Scientist: A phenylalanine near the start of the target chain meets both helices at this interface. The target is the regulatory protein ArsR from Bacillota, and the design is a 72-residue minibinder.

Target: MDAVKIFKALGNETRLNILLWLKDPKKNFDPQIHLSVMDDFPGGVCVGSIRKTAGLSQSTISGFLSILEDAQLIESRNIGQYTYYRRNEETIKEISKWIKIELEV

Starting binder: SLRERQYARLDQNIAAALEVFAQNGLTGDQDRKLPEMFAILGEAFADGDSFTNEEWARRDSRLAELLAEIRS

Computed backbone of the complex, before any changes:
């Protein structure tokens, strides 16, 4: 977990929105019909769905997802012909702990 | 701790910004203010040792403005 990378990754409105949308994929994206329970990647959303929801080009979305993944805020898996992303909940827990320690209230 | 990074003039506002992040998480109602706060936090933790007094003052003032808007 790298707090500087996390803050920089979330310093863009669209990148922050992508992370927020991934918090509730069923609410924010179309059904992920090519992702089965046997794939063991619950909450995964394919790149096409993220692009459609954001209303941006594929190259722009790919760059944003790369920045979020570099910060470990999201993780990916290739399943069949599709790449799926979901929130990395371990990173969210770690940044929350880090903030509490830094504030020492 | 923030003390070890020697960002004394921003210390109070950085702590408040971190509390906003920790308490509110990633709420949609703060979506325009939070990205700018996160960008400032990233700059401060990455490059703050190199900031002039003017660069610190500008960022501290901007954080105070953003925090006032979120709290209102």
């Amino acid at each position: 977990m790298d707090a500087v990378k996390i803050f920089k990754a979330l310093g863009n409105e669209t990148r922050l929105n992508i992370l927020l949308w991934l918090k509730d994929p069923k609410k924010n994206f179309d059904p992920q019909i090519h992702l089965s329970v046997m794939d063991d990647f619950p909450g995964g959303v394919c790149v096409g769905s993220i692009r459609k929801t954001a209303g941006l080009s594929q190259s722009t979305i790919s760059g944003f997802l790369s920045i979020l993944e570099d910060a470990q805020l999201i993780e990916s898996r290739n399943i069949g012909q599709y790449t799926y992303y979901r929130r990395n909940e371990e990173t969210i827990k770690e940044i929350s702990k880090w903030i509490k320690i830094e504030l020492e209230v | 701790s923030l003390r070890e990074r020697q960002y004394a003039r921003l210390d109070q506002n950085i702590a408040a910004a971190l509390e906003v992040f920790a308490q509110n998480g990633l709420t949609g109602d703060q979506d325009r203010k939070l990205p700018e706060m996160f960008a400032i936090l990233g700059e401060a933790f990455a490059d703050g040792d190199s900031f002039t007094n003017e660069e610190w003052a500008r960022r501290d003032s901007r954080l105070a403005e953003l925090l006032a808007e979120i709290r209102s």

How do they fit together?

Colleague: That phenylalanine, target F7, touches binder L18 on helix 1 and binder L41 and F45 on helix 2. Target L10, L16, I95 and I99 extend the hydrophobic surface, and binder R32 forms a salt bridge with target E13. These structures and binding effects are model predictions, so experiments might show something different.

Scientist: What does the first mutation, D to Y at position 11, do?

Colleague: Predicted affinity decreases sharply. Binder D11, on helix 1, has no stable contact with the target, and the tyrosine variant cannot be placed reliably, so contacts offer no explanation. The starting design remains the running best.

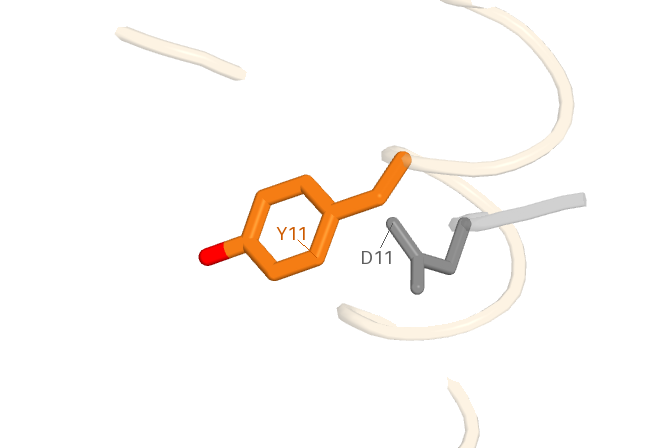
D to Y at position 11 is overlaid on the earlier pose, old side chain gray and new orange, with target residues, blue in close-ups, too distant to draw. Dashes in these pictures mark polar contacts in a single prediction; the description keeps to bonds found in a majority of the models.

Scientist: And P to A at position 35?

Colleague: It is predicted to improve binding and is carried forward. On helix 2, proline touches target G11, N12, E13 and L16, while alanine keeps N12 and E13. The pose shifts: binder I14 gains target F7 and W98, binder L18 takes over target I95 from binder F21, and binder L18 and E19 leave target L103. Alanine suits helices better than proline, which may let the binder settle more comfortably.

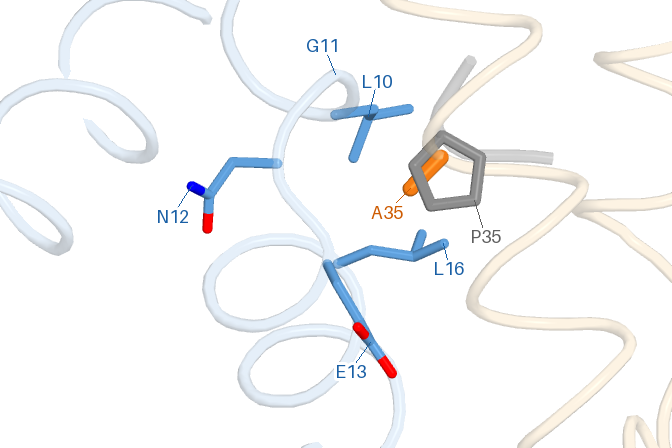
P to A at position 35 is shown with target L10, G11, N12, E13 and L16.

Scientist: What about D to Q at position 31?

Colleague: Predicted affinity increases greatly, making this the running best. The aspartate on helix 2 only grazes target L16, N17 and L20, whereas glutamine rests against L20. A longer, neutral side chain probably reaches that leucine without bringing a charge against it.

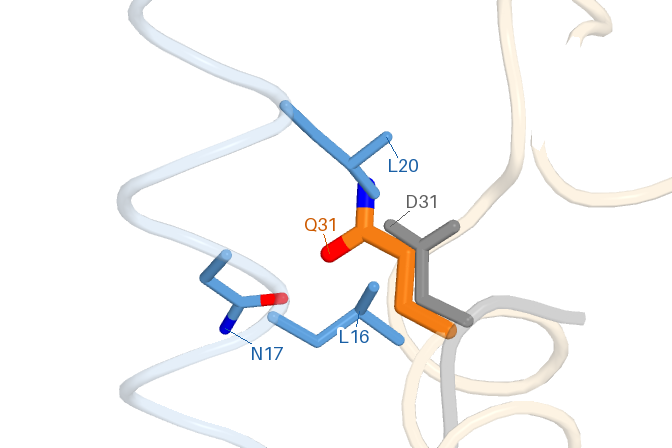
D to Q at position 31 appears beside target L16, N17 and L20.

Scientist: How does D to Y at position 11 fare on this background?

Colleague: It is again predicted to be very damaging. The aspartate still lacks a steady partner, and the variant's placement is too uncertain to reveal a cause.

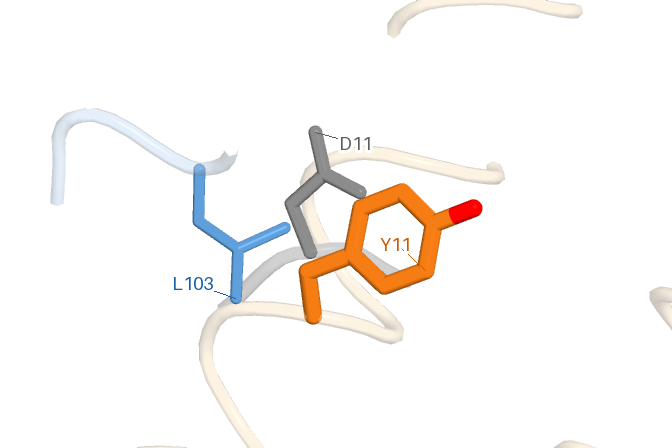
D to Y at position 11 is overlaid on the earlier pose, near target L103.

Scientist: What happens with G to Y at position 42?

Colleague: This is predicted to impair binding severely. Glycine on helix 2 just brushes target F7 and K8. Tyrosine contacts both and target V4, but binder A46 loses V4. The ring may prop apart helices that otherwise lie close.

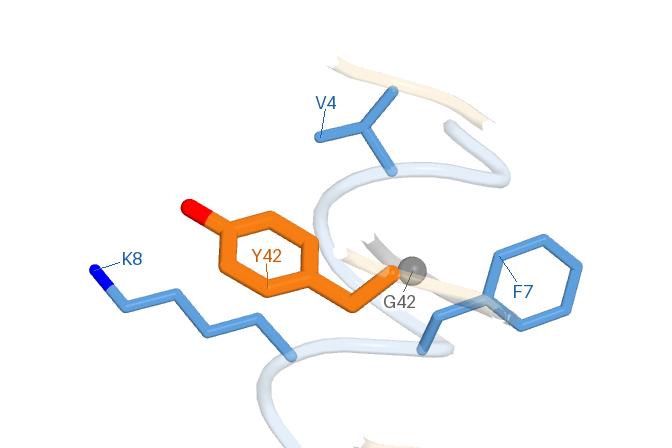
G to Y at position 42 is shown with target V4, F7 and K8.

Scientist: And Q to L at position 31?

Colleague: Predicted affinity decreases steeply, so glutamine stays. Leucine keeps target L20 and adds L16. Elsewhere, target G11 touches binder A35 instead of A39, and a backbone hydrogen bond between binder Q23 and target K23 disappears. Taken with the aspartate result, this suggests the position suits something polar but uncharged.

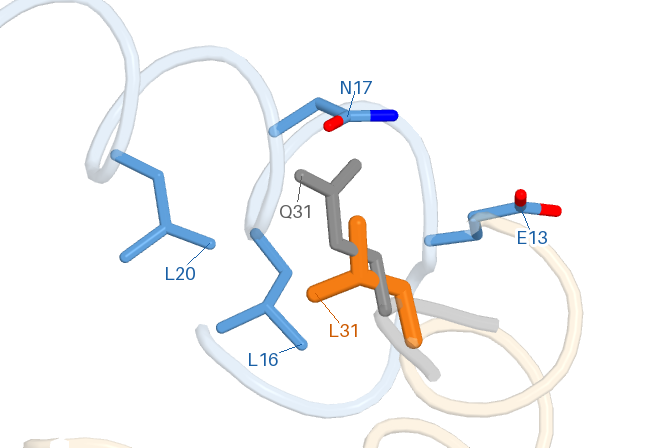
Q to L at position 31 appears with target E13, L16, N17 and L20.

Scientist: What does the round with D to S at position 11 give?

Colleague: Serine is predicted to be harmful. It skims target L103, where aspartate has no lasting contact, which hardly explains the loss. Since tyrosine also fares poorly, aspartate may contribute through its charge or by supporting the binder's fold.

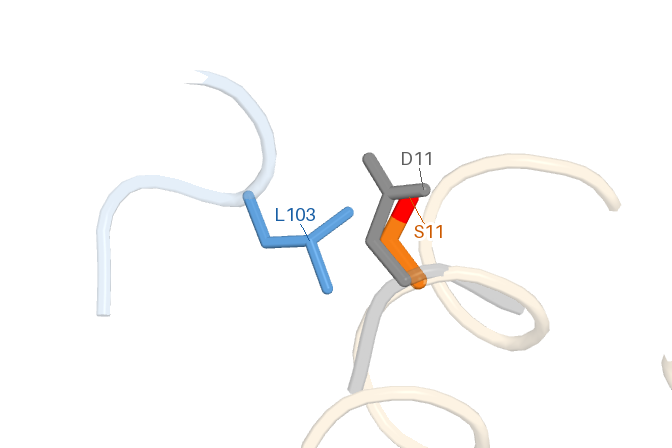
D to S at position 11 is shown near target L103.

Scientist: How about F to A at position 45?

Colleague: It is predicted to be tolerated, with no clear change, so the running best stands. Phenylalanine on helix 2 covers target A3, V4, F7 and W98. Alanine scarcely reaches V4, and binder A46 loses its contact there. The ring apparently contributes less than its coverage suggests.

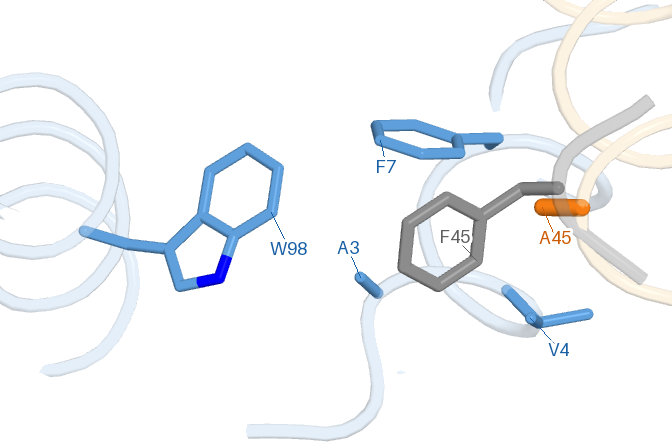
F to A at position 45 appears with target A3, V4, F7 and W98.

Scientist: And F to L at position 45?

Colleague: Leucine is predicted to be advantageous and joins the running best. It retains target A3 and F7 while giving up V4 and W98. It may preserve useful packing that alanine lacks, while fitting more easily than the rigid ring.

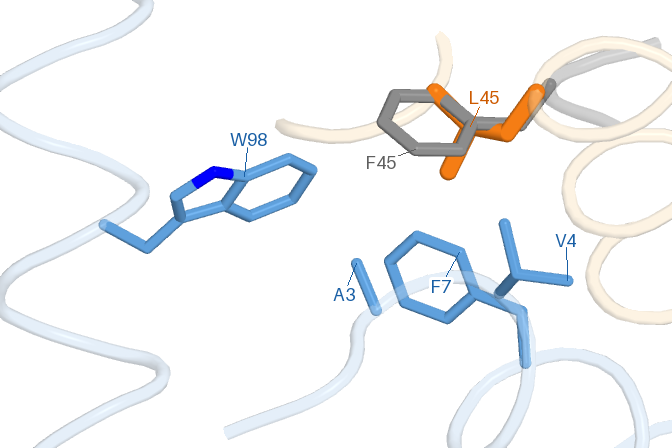
F to L at position 45 is shown with target A3, V4, F7 and W98.

Scientist: With that leucine in place, what does G to Y at position 42 do?

Colleague: Predicted affinity decreases. Tyrosine turns glycine's faint contacts with target V4, F7 and K8 into fuller ones, but binder A46 again parts from V4. Space still seems limited.

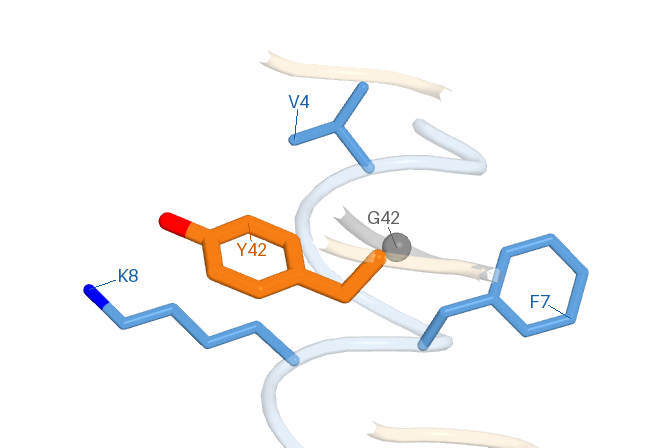
G to Y at position 42 appears beside target V4, F7 and K8.

Scientist: What about A to E at position 46?

Colleague: The mutation is predicted to be harmless, with no clear gain, and alanine stays. Both side chains touch target V4 from helix 2, and glutamate adds a salt bridge to target K8. The cost of drawing those charges away from water may cancel the attraction.

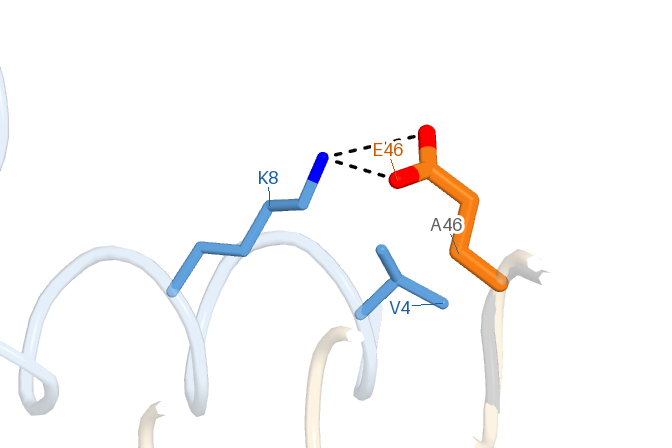
A to E at position 46 is shown with target V4 and K8.

Scientist: And G to D at position 42?

Colleague: It is predicted to be highly damaging. Aspartate presses against target F7 and K8, which glycine only brushes, while binder L45 loses target A3 and binder A46 loses target V4. As with tyrosine, added bulk probably lifts this stretch of helix, despite the nearby positive charge.

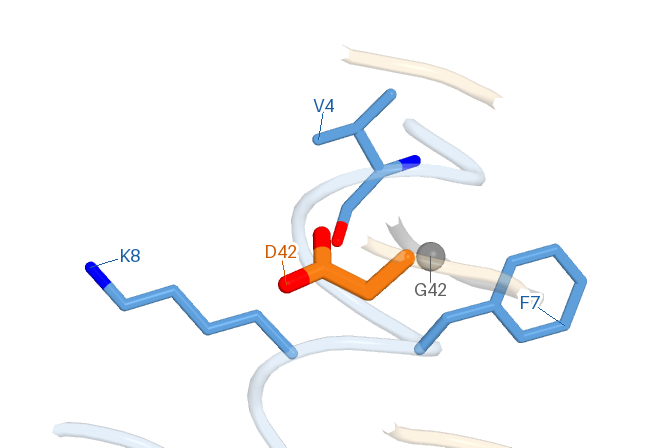
G to D at position 42 appears with target V4, F7 and K8.

Scientist: How does F to I at position 38 turn out?

Colleague: It is predicted to impair binding greatly. Phenylalanine on helix 2 lies against target F7 and L10, and isoleucine adds G11 and L16. Binder A15 gains target V105 and binder L41 gains target F7, while binder A35 loses target N12. These mostly added contacts do not explain the result, though the flat ring may fit better than branched isoleucine, which can sit awkwardly in helices.

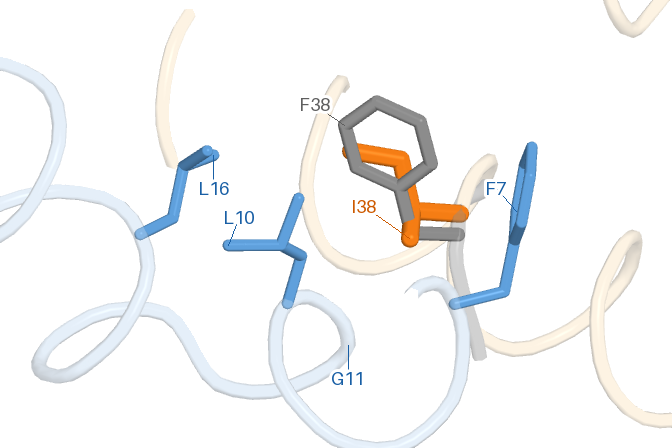
F to I at position 38 is shown with target F7, L10, G11 and L16.

Scientist: What about I to Y at position 14?

Colleague: Predicted affinity decreases by a wide margin. Both residues reach target F7 and W98 from helix 1, so the partners alone give no reason. Tyrosine's size or hydroxyl may be hard to accommodate beside those rings.

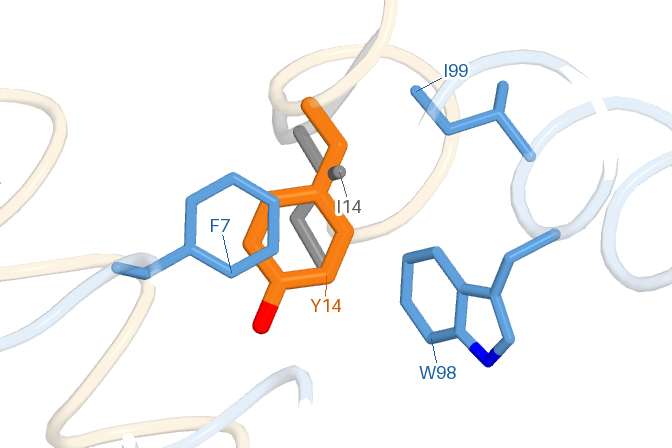
I to Y at position 14 appears with target F7, W98 and I99.

Scientist: And the round with G to Y at position 28?

Colleague: Predicted affinity is essentially unchanged, and glycine stays. Its glancing contact with target E13 gives way to tyrosine lying against target N17. This part of helix 2 seems to have room for a ring but little use for one.

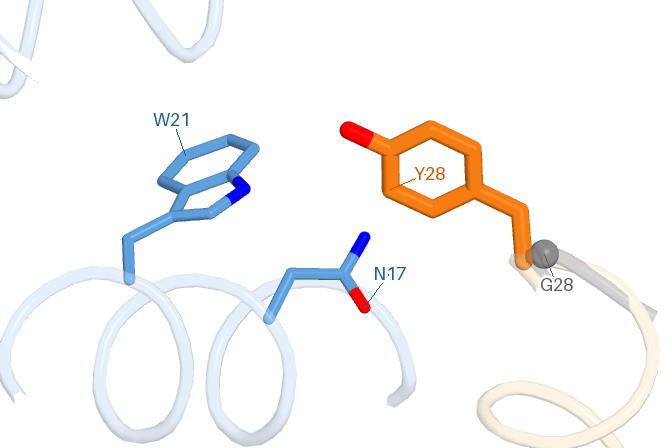
G to Y at position 28 is shown with target N17 and W21.

Scientist: What does A to S at position 22 do?

Colleague: It is predicted to be tolerated, leaving binding about level, and is not kept. Either residue on helix 1 makes a backbone hydrogen bond to target K23, which presumably depends little on this small side-chain difference.

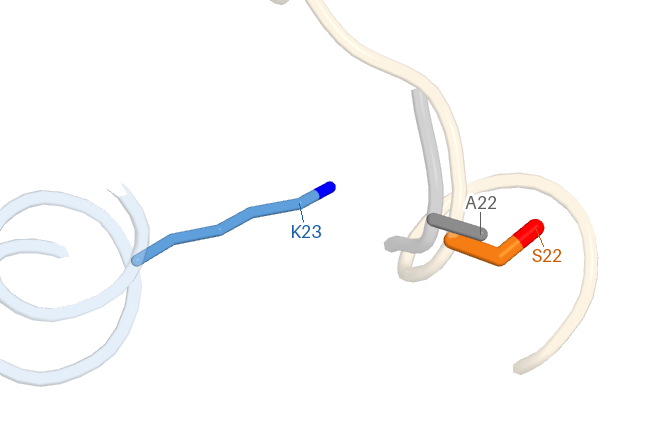
A to S at position 22 appears beside target K23.

Scientist: Which design is best overall?

Colleague: The one combining P to A at position 35, D to Q at position 31 and F to L at position 45. Its predicted affinity is far above the starting design's, and its interface is confidently modelled.

Final binder: SLRERQYARLDQNIAAALEVFAQNGLTGDQQRKLAEMFAILGEALADGDSFTNEEWARRDSRLAELLAEIRS

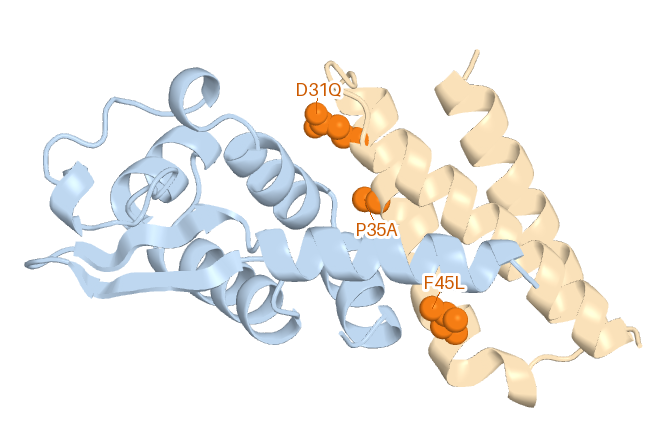
The final complex shows the target in pale blue and the binder in pale orange, with side chains that differ from the start as orange spheres.

Scientist: So what does this target want from a binder?

Colleague: The predictions favor well-fitted hydrophobic side chains around target F7: isoleucine at binder position 14, phenylalanine at 38 and leucine at 45. Binder L18 and F21 extend that packing, though no round tests them. Helix 2 does best with neutral, polar glutamine at 31, alanine over proline at 35, and glycine at 42. Aspartate is preferred at 11 despite lacking a steady contact, while 22, 28 and 46 accept the substitutions tried. The predictions argue against tyrosine or serine at 11, tyrosine at 14, aspartate or leucine at 31, isoleucine at 38 and added bulk at 42, even where the replacement touches more of the target.